Mutating a nanobody against a Roadblock/LAMTOR2 protein

The surface covered by this nanobody is mostly helical, formed by stretches near the two ends of a Roadblock/LAMTOR2 domain-containing protein from Nitrosopumilaceae. It mixes leucines and a methionine with polar residues, including several lysines and a terminal glutamate.

Target sequence: MSVTKSEKYHKLYETIQNLDSKIRFVTIIDYSGRLLFGGQREGVTDYLKPDLQKESLRHAMDAWKLRNKFSDFIGRGKYAIAEYEKLKRITIPLEQDKLIYITCEPQTNHDMLIKSILKLIE

Starting nanobody sequence: EVQLVESGGGLVQPGGSLTLSCAASGFTFRRYHMAWYRQAPGKKRELVAFIDRESDTGYMDSVKGRFTISRDNAKNSVYLQMNSLRAEDTAVYYCAAISSEELMLSWGQGTLVTVSS

Modelled complex:
Amino acid sequence: MSVTKSEKYHKLYETIQNLDSKIRFVTIIDYSGRLLFGGQREGVTDYLKPDLQKESLRHAMDAWKLRNKFSDFIGRGKYAIAEYEKLKRITIPLEQDKLIYITCEPQTNHDMLIKSILKLIE
Amino acid sequence: EVQLVESGGGLVQPGGSLTLSCAASGFTFRRYHMAWYRQAPGKKRELVAFIDRESDTGYMDSVKGRFTISRDNAKNSVYLQMNSLRAEDTAVYYCAAISSEELMLSWGQGTLVTVSS
């Protein structure tokens, strides 16, 4: 595994954070659950304790494994969003085996944010 | 090196119109997605409008129907037509470029728009 791949995900993380100031948390994970790069935006309090955050990431990965099985029939999945009273959670597939997992403020224009990320990674 | 130079800002009355321009250089303009951001005093920078390299557009809710983003690949320029301006549109407006190849967001120094009665 090369330093070049690690630098790519660090740069992707930084650029995503700059797309919208209402982003709270960005992480890039592979389907084995390994964190490639990520973390909370500085100065933003994490609502979920570490164990619950791990469960949320695992749930997102498992859901996308299932969604990817549908691709031959209804096309490639583009994103998923779960909207809570205190935040929005957005997940976006990256490459064949990775996931971008984002939380953002409930006031976020998620359509604009998602479009920006999809154009960034296309 | 990506360079983005905004122009067209100024003082305008509520209900008025203004056209912002952004001249781009140092990159292959047609391959980039372009956007306008703004930052009001004491507030965080926010995405206002974007236009992808195939000219598909998106707008923040508060400017839909009032603002129009466009691009002219022959002139390496992006524009923001702002109509029906309101006091809350007062901000420094920044042109931005999004590169999927470099995973980068770049922007210029900005142009000030003041909407004052």
């Amino acid at each position: 595994m090369s330093v070049t791949k690690s630098e790519k995900y660090h740069k992707l993380y930084e650029t995503i954070q700059n797309l919208d100031s209402k982003i709270r948390f960005v992480t890039i994970i592979d389907y084995s659950g390994r964190l490639l790069f990520g973390g909370q935006r500085e100065g933003v309090t994490d609502y979920l304790k570490p164990d619950l955050q791990k469960e949320s990431l695992r749930h997102a990965m498992d859901a996308w494994k299932l969604r990817n099985k549908f691709s031959d029939f209804i096309g490639r999945g583009k994103y998923a969003i779960a909207e809570y009273e205190k935040l929005k959670r957005i997940t976006i597939p990256l490459e064949q085996d990775k996931l971008i997992y984002i939380t953002c403020e409930p006031q976020t224009n998620h359509d604009m944010l998602i479009k920006s990320i999809l154009k960034l990674i296309e | 090196e990506v360079q983005l130079v905004e122009s067209g800002g100024g003082l305008v009355q509520p209900g008025g119109s203004l056209t912002l321009s952004c001249a781009a250089s140092g990159f292959t303009f047609r391959r980039y997605h372009m956007a306008w951001y703004r930052q009001a005093p004491g507030k965080k920078r926010e995405l206002v409008a974007f236009i992808d390299r195939e000219s598909d557009t998106g707008y923040m809710d508060s400017v839909k129907g009032r603002f129009t983003i466009s691009r002219d690949n022959a002139k390496n320029s992006v524009y923001l037509q702002m109509n029906s301006l309101r006091a809350e549109d007062t901000a420094v407006y920044y042109c931005a470029a999004i590169s999927s190849e470099e995973l980068m967001l770049s922007w210029g120094q900005g142009t000030l728009v003041t909407v004052s009665s």

All structures and binding outcomes here are computed, and none has been tested by experiment. Residues are numbered sequentially along each chain, without an antibody numbering scheme. Each design is made from, and compared with, the best one so far, called the reference. The first reference is the starting nanobody, which meets the target through its framework and its three binding loops, CDR1, CDR2 and CDR3.

1. In this model, Ser100Phe appears to leave the nanobody far worse at binding the target. Ser100, in CDR3, rests against target Leu120, whereas the variant has no reliable bound pose. Although phenylalanine is chemically a good partner for leucine, its ring may be too large for this space. Serine is retained.

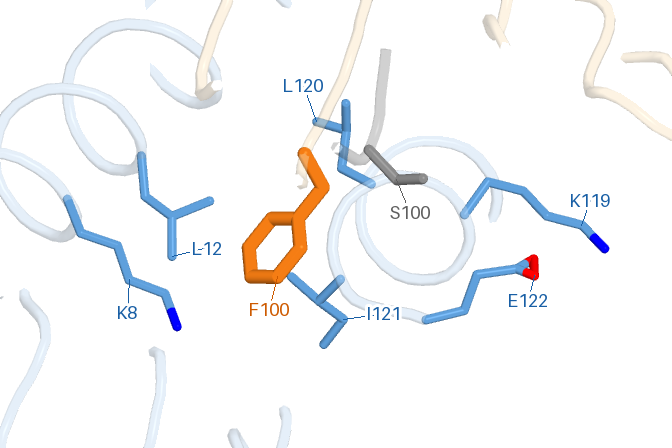
Ser100Phe is shown near target Lys119, Leu120 and Glu122, with the old side chain in gray, the new one in orange and target residues in blue. These views use one predicted model apiece and draw its polar contacts as dashes; only those that persist from model to model count as bonds in the text.

2. With Phe50Ile, Ile98Met, Met104Leu and Leu105Ser, the predicted grip on the target loosens greatly. In the reference, Phe50 of CDR2 lies against target Lys115 and Lys119. In CDR3, Ile98 meets target Leu120, Met104 meets target Lys11, and Leu105 covers target Asn18 and Leu19. The variant cannot be placed with confidence. Reduced nonpolar surface at positions 50 and 105 is a possible cause, but the mutations cannot be judged separately, and none is kept.

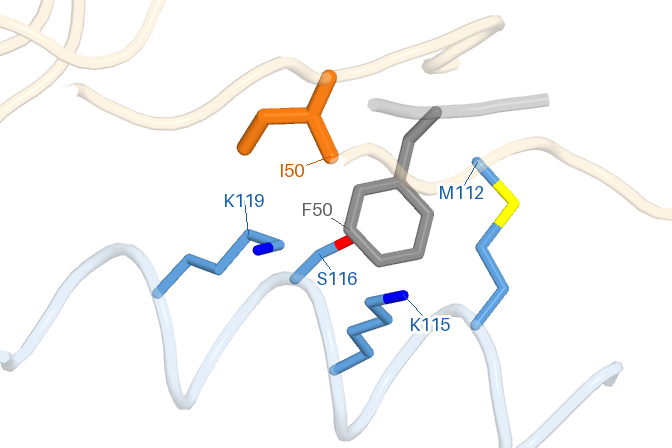
Phe50Ile is shown with target Met112, Lys115, Ser116 and Lys119.

3. If you make His33Thr, predicted binding goes down sharply. His33, in CDR1, lies against target Lys119 and forms hydrogen bonds to that residue's backbone and to target Glu122. The shorter threonine probably cannot span the same distance, though its contacts are uncertain because no convincing complex emerges. The reference stands.

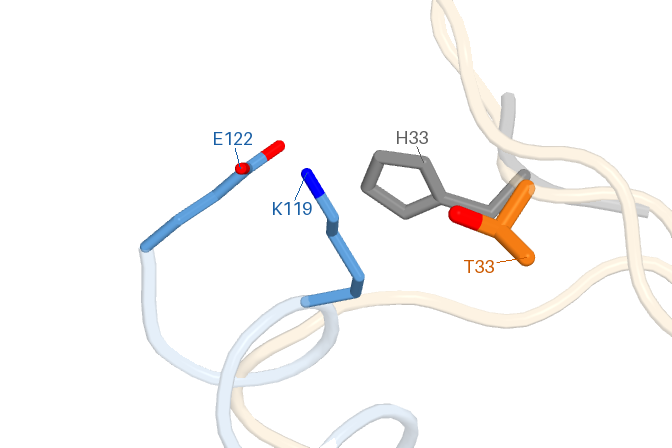
His33Thr is overlaid on the reference pose beside target Lys119 and Glu122.

4. The computed outcome of His33Gln, Phe50Glu, Ser100Val and Glu102Tyr is a large loss in engagement of the target. These mutations alter all three loops, including Glu102 of CDR3, which makes a backbone hydrogen bond to target Lys11. Glutamate at position 50 could attract the target's lysines, but it gives up the ring that lies against them. With no dependable pose, the loss cannot be traced to one mutation, and the set is dropped.

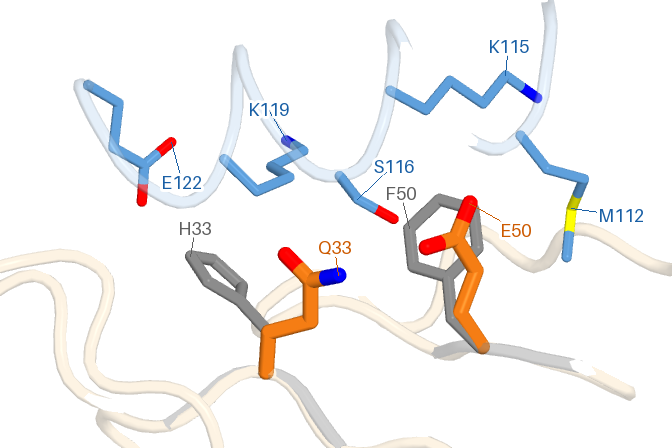
Phe50Glu and His33Gln are overlaid on the reference pose near target Lys115, Lys119 and Glu122.

5. The His33Asn variant is expected to bind much more weakly than the reference. Asparagine can donate and accept hydrogen bonds, as histidine can, but it has less reach and no ring. The variant finds no settled position, which suggests that, with the rest of this sequence unchanged, the histidine's contacts with target Lys119 and Glu122 are hard to spare. The reference stays the same.

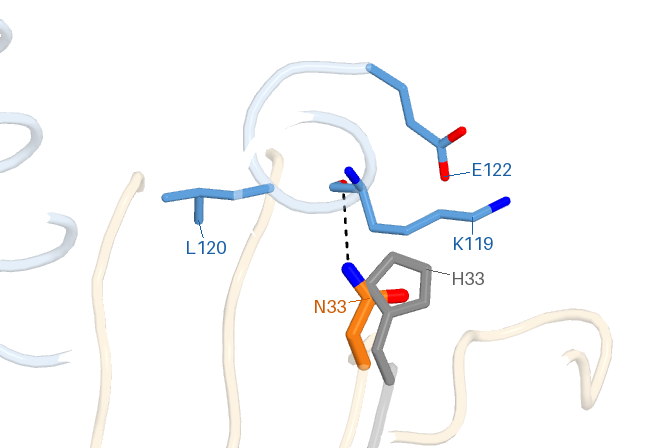
His33Asn is shown with target Lys119, Leu120 and Glu122.

6. The Phe50Trp variant shows greatly reduced binding in the model. The side chain remains aromatic, yet no trustworthy arrangement replaces the packing of Phe50 against target Lys115 and Lys119. The larger indole may simply fit poorly there, so that size and shape matter as well as aromatic character. Phenylalanine stays.

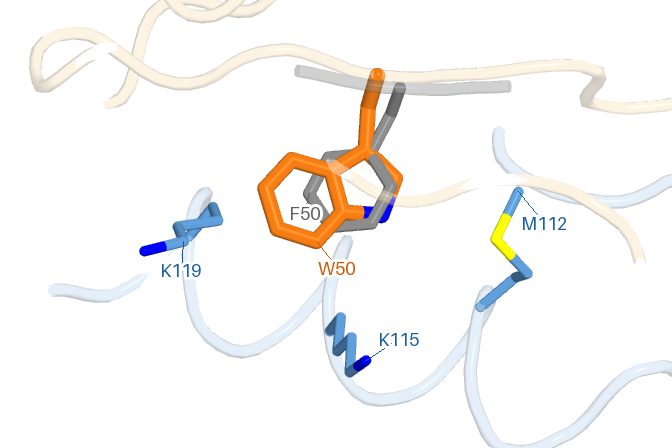
Phe50Trp is shown with target Met112, Lys115 and Lys119.

7. In this model, His33Tyr appears to make the nanobody a much poorer binder. Tyrosine preserves a ring but carries its polar group farther out, where it may be unable to reproduce the histidine's hydrogen bonds to target Lys119 and Glu122. The variant's placement is too uncertain to confirm this, and the mutation is set aside.

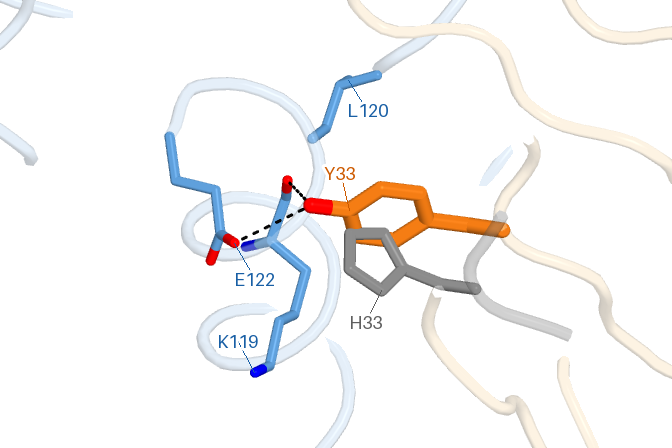
His33Tyr is shown with target Lys119, Leu120 and Glu122.

8. The modeled grip of the Ser100Asp variant loosens markedly. Aspartate puts a negative charge where serine sits against target Leu120, and no credible pose results. Shielding a charge from water is costly, and nearby target Glu122 may repel it. Together with design 1, this suggests a site suited to a small, neutral residue, and serine remains.

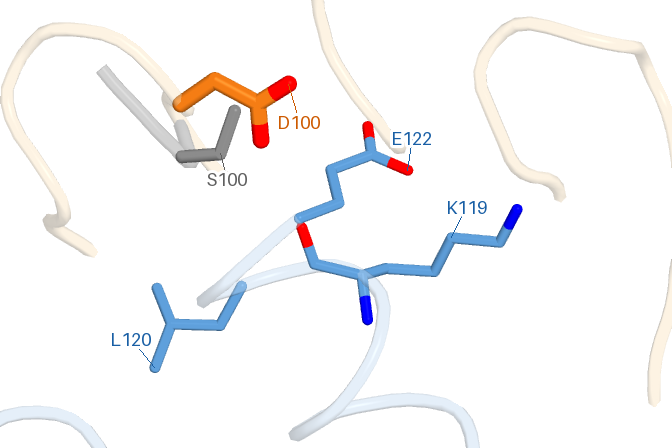
Ser100Asp is overlaid on the reference pose near target Lys119, Leu120 and Glu122.

9. If you make Asp52Asn, computed binding falls steeply. Asp52, in CDR2, lies against target Lys119 and forms a salt bridge with it, while the variant has no well-defined binding mode. Because asparagine keeps nearly the same shape and removes the charge, the result points to the salt bridge as an important anchor. Aspartate is kept.

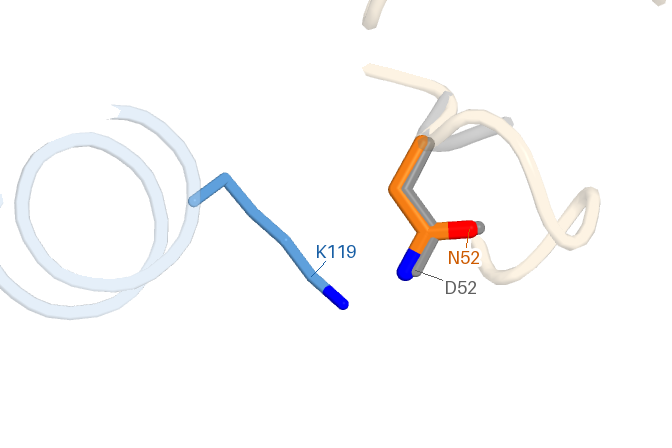
Asp52Asn is overlaid on the reference pose beside target Lys119.

10. The predicted outcome of Gly58Ser for engagement of the target is an improvement. Gly58, in CDR2, only grazes target Met112, whereas serine forms a hydrogen bond to target Lys115. A small polar side chain is a suitable neighbor for lysine, and the added bond is a plausible source of the gain, although replacing glycine may also steady the backbone. This design becomes the reference.

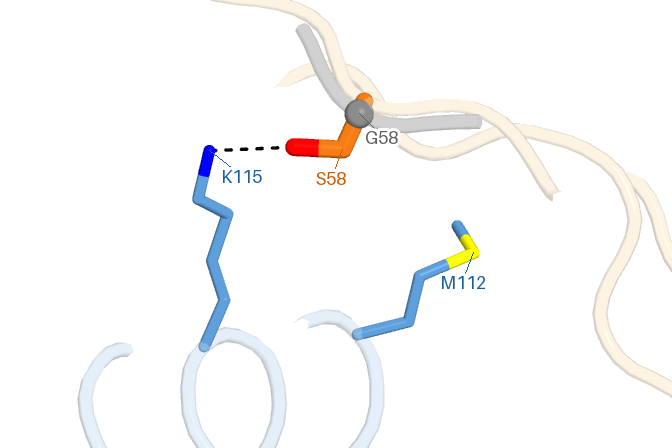
Gly58Ser is shown with target Met112 and Lys115.

11. The variant carrying Arg53Tyr, Ser58Thr, Ile98Val and Glu102Gln is expected to bind far more weakly than the new reference. Arg53, in CDR2, forms a salt bridge with target Glu122 that neutral tyrosine cannot make. The other mutations are conservative, but they alter the partners of target Lys115, Leu120 and Lys11, respectively. The lost charge is a reasonable suspect, though it is not tested alone and the variant's pose is unresolved. None is carried forward.

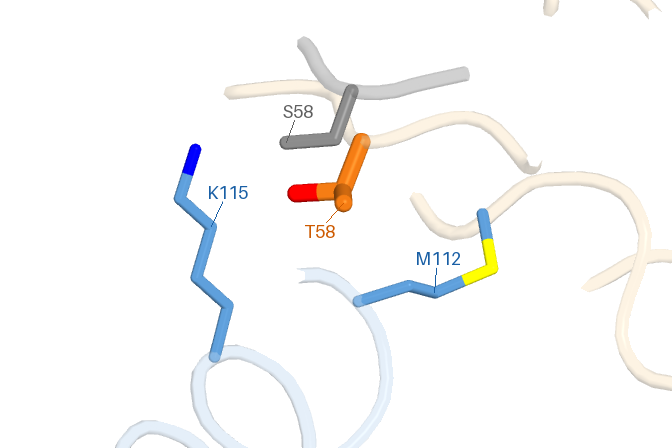
Ser58Thr is shown with target Met112 and Lys115.

12. The variant with His33Glu, Tyr59Gln, Ser99Lys and Leu103Ser shows severely reduced predicted binding. In the reference, Tyr59 only brushes target Asn109 and Met112, and Ser99 hardly reaches target Leu120. Leu103 of CDR3, however, nestles against target Lys8, Leu12 and Leu120 and makes a backbone hydrogen bond to target Thr15. Serine would give up much of that packing, and Glu33 might repel target Glu122. No reliable complex is available to separate these possibilities, and design 10 remains the reference.

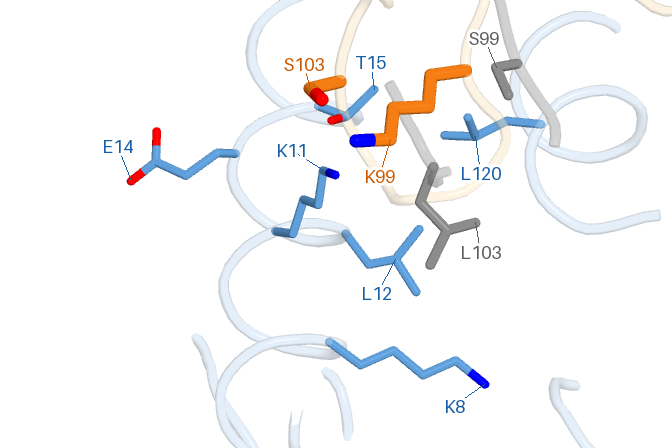
Leu103Ser and Ser99Lys are overlaid on the reference pose near target Lys8, Leu12, Thr15 and Leu120.

13. In this model, His33Leu, Ser100Ala, Met104Pro and Leu105Ile together appear to leave binding far worse. Leucine cannot make the side-chain hydrogen bonds of His33, and alanine removes the hydroxyl beside target Leu120. Proline replaces a residue lying on target Lys11 and may distort the CDR3 backbone. The bound arrangement is uncertain and no single cause can be assigned, so the reference is unchanged.

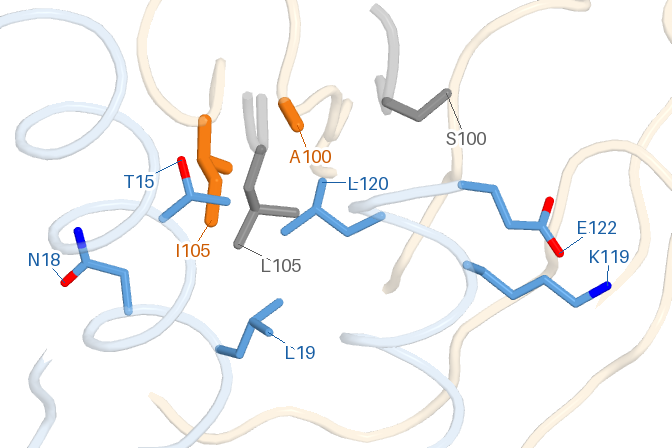
Leu105Ile and Ser100Ala are shown with target Thr15, Asn18, Leu19 and Leu120.

14. With His33Asn, Leu103Ile, Met104Ser and Leu105Ile, the predicted grip on the target tightens. Ile103 keeps the backbone hydrogen bond to target Thr15 and the packing against target Lys8 and Leu12, while exchanging target Leu120 for Lys11. Ile105 covers target Thr15 as well as Asn18 and Leu19. Ser104 gives up the methionine's contact with target Lys11 and only skims target Thr15 and Leu120. Asn33 loses the histidine's hydrogen bonds, just reaching target Lys119 and Leu120, and Ser58 loses its bond to target Lys115. A better fit of the isoleucines along the target helix may outweigh these losses, but no design isolates that effect. His33Asn, very damaging alone in design 5, is tolerated in this setting. All four mutations join Ser58 in the new reference.

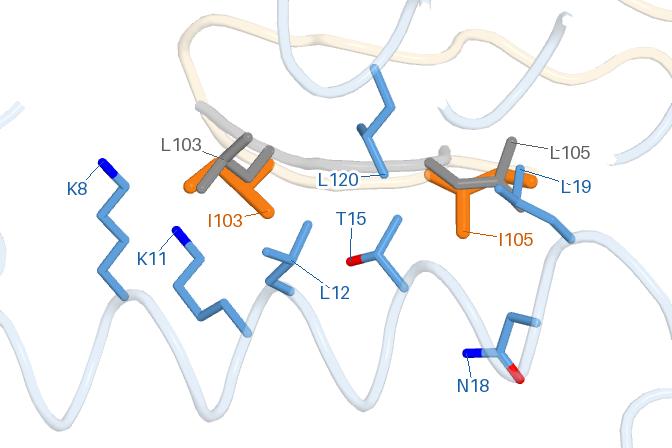
Leu103Ile and Leu105Ile are shown with target Lys8, Lys11, Leu12, Thr15, Asn18 and Leu19.

15. If you make Asn33Gln, Phe50His, Asp52Glu and Ser58Tyr, modeled binding drops a long way. In the reference, Phe50 lies across target Lys115, Ser116 and Lys119, and Asp52 pairs with that same Lys119, while Asn33 and Ser58 make only light contact. A more polar ring, a longer acid or added bulk could each upset this region, but the variant yields no firm pose that would show which. Design 14 remains the reference.

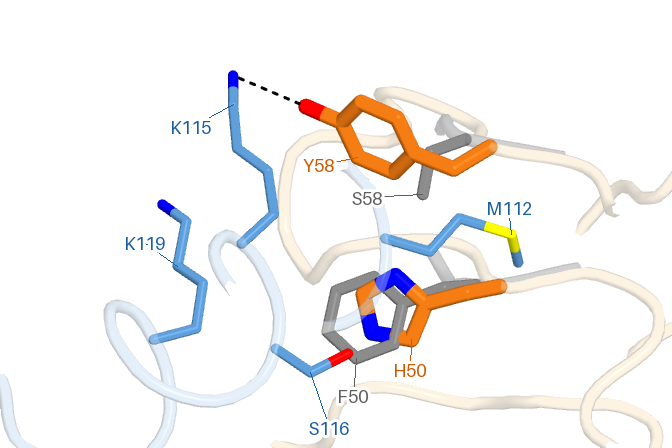
Phe50His and Ser58Tyr are shown with target Met112, Lys115, Ser116 and Lys119.

16. The computed outcome of Thr57Asp, Glu101Tyr, Ile103Val and Ser104Met is a large loss of engagement. Thr57, in CDR2, makes a backbone hydrogen bond to target Lys115, whereas Glu101, in CDR3, has no persistent partner on the target. Valine shortens the side chain lying on target Lys8, Lys11 and Leu12, and methionine restores bulk next to it. Disturbed CDR3 packing is one possible explanation, but the variant cannot be positioned reliably. The set is discarded.

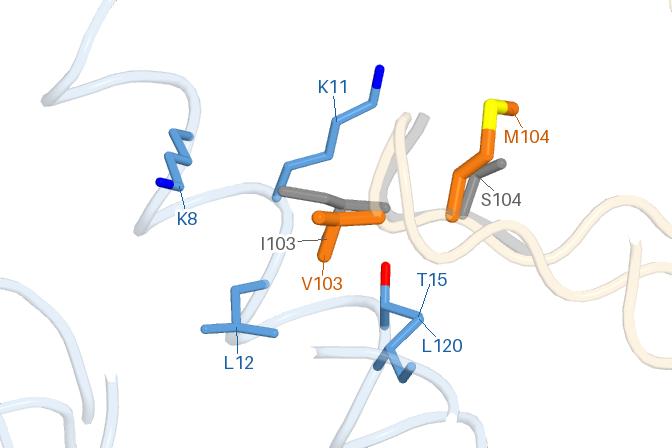
Ile103Val and Ser104Met are shown with target Lys8, Lys11, Leu12, Thr15 and Leu120.

17. The Thr57Asp variant is expected to bind about on par with the reference. The backbone hydrogen bond to target Lys115 disappears and Asp57 makes no lasting target contact, but the nanobody's Glu54 gains a salt bridge with target Lys119. These changes may offset each other. The result also suggests that Thr57Asp alone does not account for the loss in design 16. Threonine is retained.

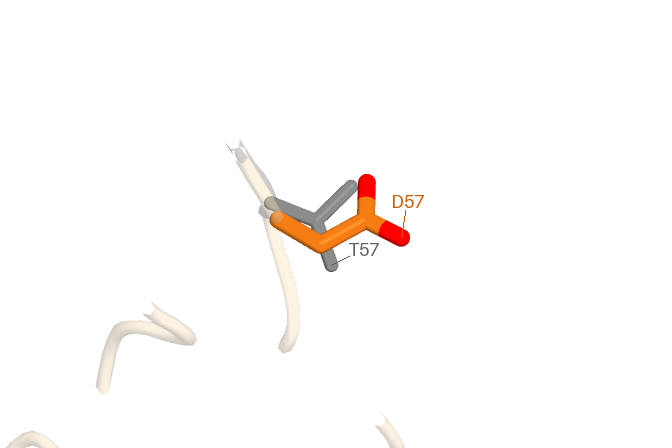
Thr57Asp is shown with no target residue close enough to be drawn.

18. The Ile98Tyr variant shows much reduced binding in the model. In the reference, Ile98 of CDR3 makes only glancing contact with target Leu19 and Leu120, so its contacts do not explain so large an effect. Tyrosine may crowd the interface or reshape the loop, although no dependable pose confirms either. Isoleucine stays.

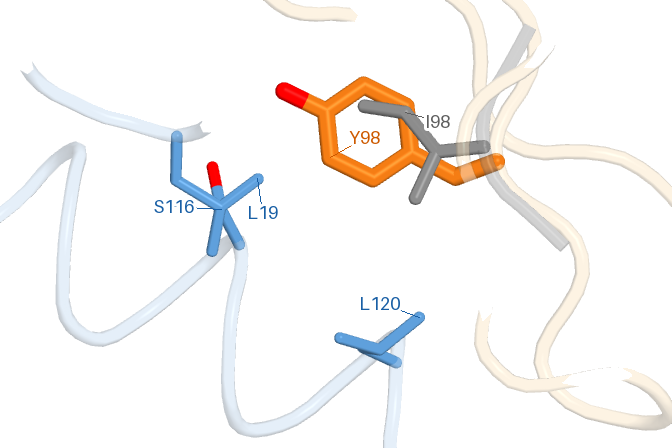
Ile98Tyr is shown with target Leu19, Ser116 and Leu120.

The best design overall is design 14, which differs from the start by His33Asn, Gly58Ser, Leu103Ile, Met104Ser and Leu105Ile. Its interface is modeled with confidence, and its predicted binding is far better than that of the starting nanobody.

Final nanobody sequence: EVQLVESGGGLVQPGGSLTLSCAASGFTFRRYNMAWYRQAPGKKRELVAFIDRESDTSYMDSVKGRFTISRDNAKNSVYLQMNSLRAEDTAVYYCAAISSEEISISWGQGTLVTVSS

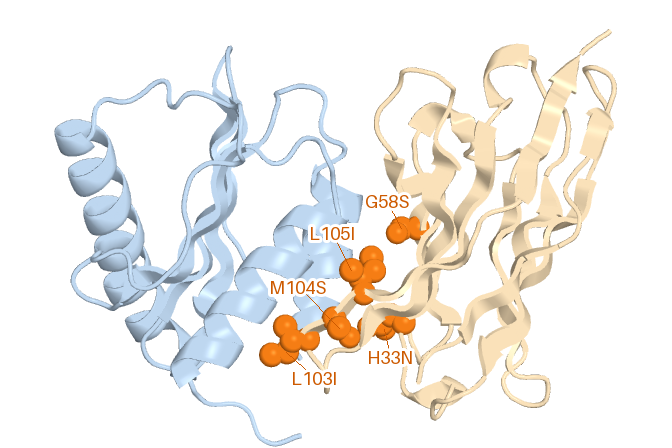
The whole final complex is shown with the target in pale blue, the nanobody in pale orange and the side chains that differ from the start as orange spheres.

Along the target helix running from Lys8 to Leu19, the predictions favor branched nonpolar side chains at nanobody positions 103 and 105, both isoleucine in the best combination. Backbone hydrogen bonds link Glu102 and Ile103 to target Lys11 and Thr15, respectively, and a small, neutral serine at position 100 suits target Leu120. Several framework residues, never varied here, extend the interface: Tyr37 meets target Leu19, Lys44 and Arg45 meet target Ser21, and Leu47 meets target Met112.

Near the target's C terminus, the predictions favor phenylalanine at nanobody position 50 against target Lys115 and Lys119, and a negatively charged aspartate at position 52 to pair with the latter. The best design also keeps Arg53 opposite target Glu122, a backbone hydrogen bond between Thr57 and target Lys115, and a small serine at position 58.

The predictions disfavor a large ring or a negative charge at nanobody position 100, tryptophan at 50, tyrosine at 98 and removal of the charge at 52. Position 33 depends on its context: every lone replacement of histidine tried fares badly, and asparagine is accommodated only in the design that also carries Ser58 and the altered CDR3.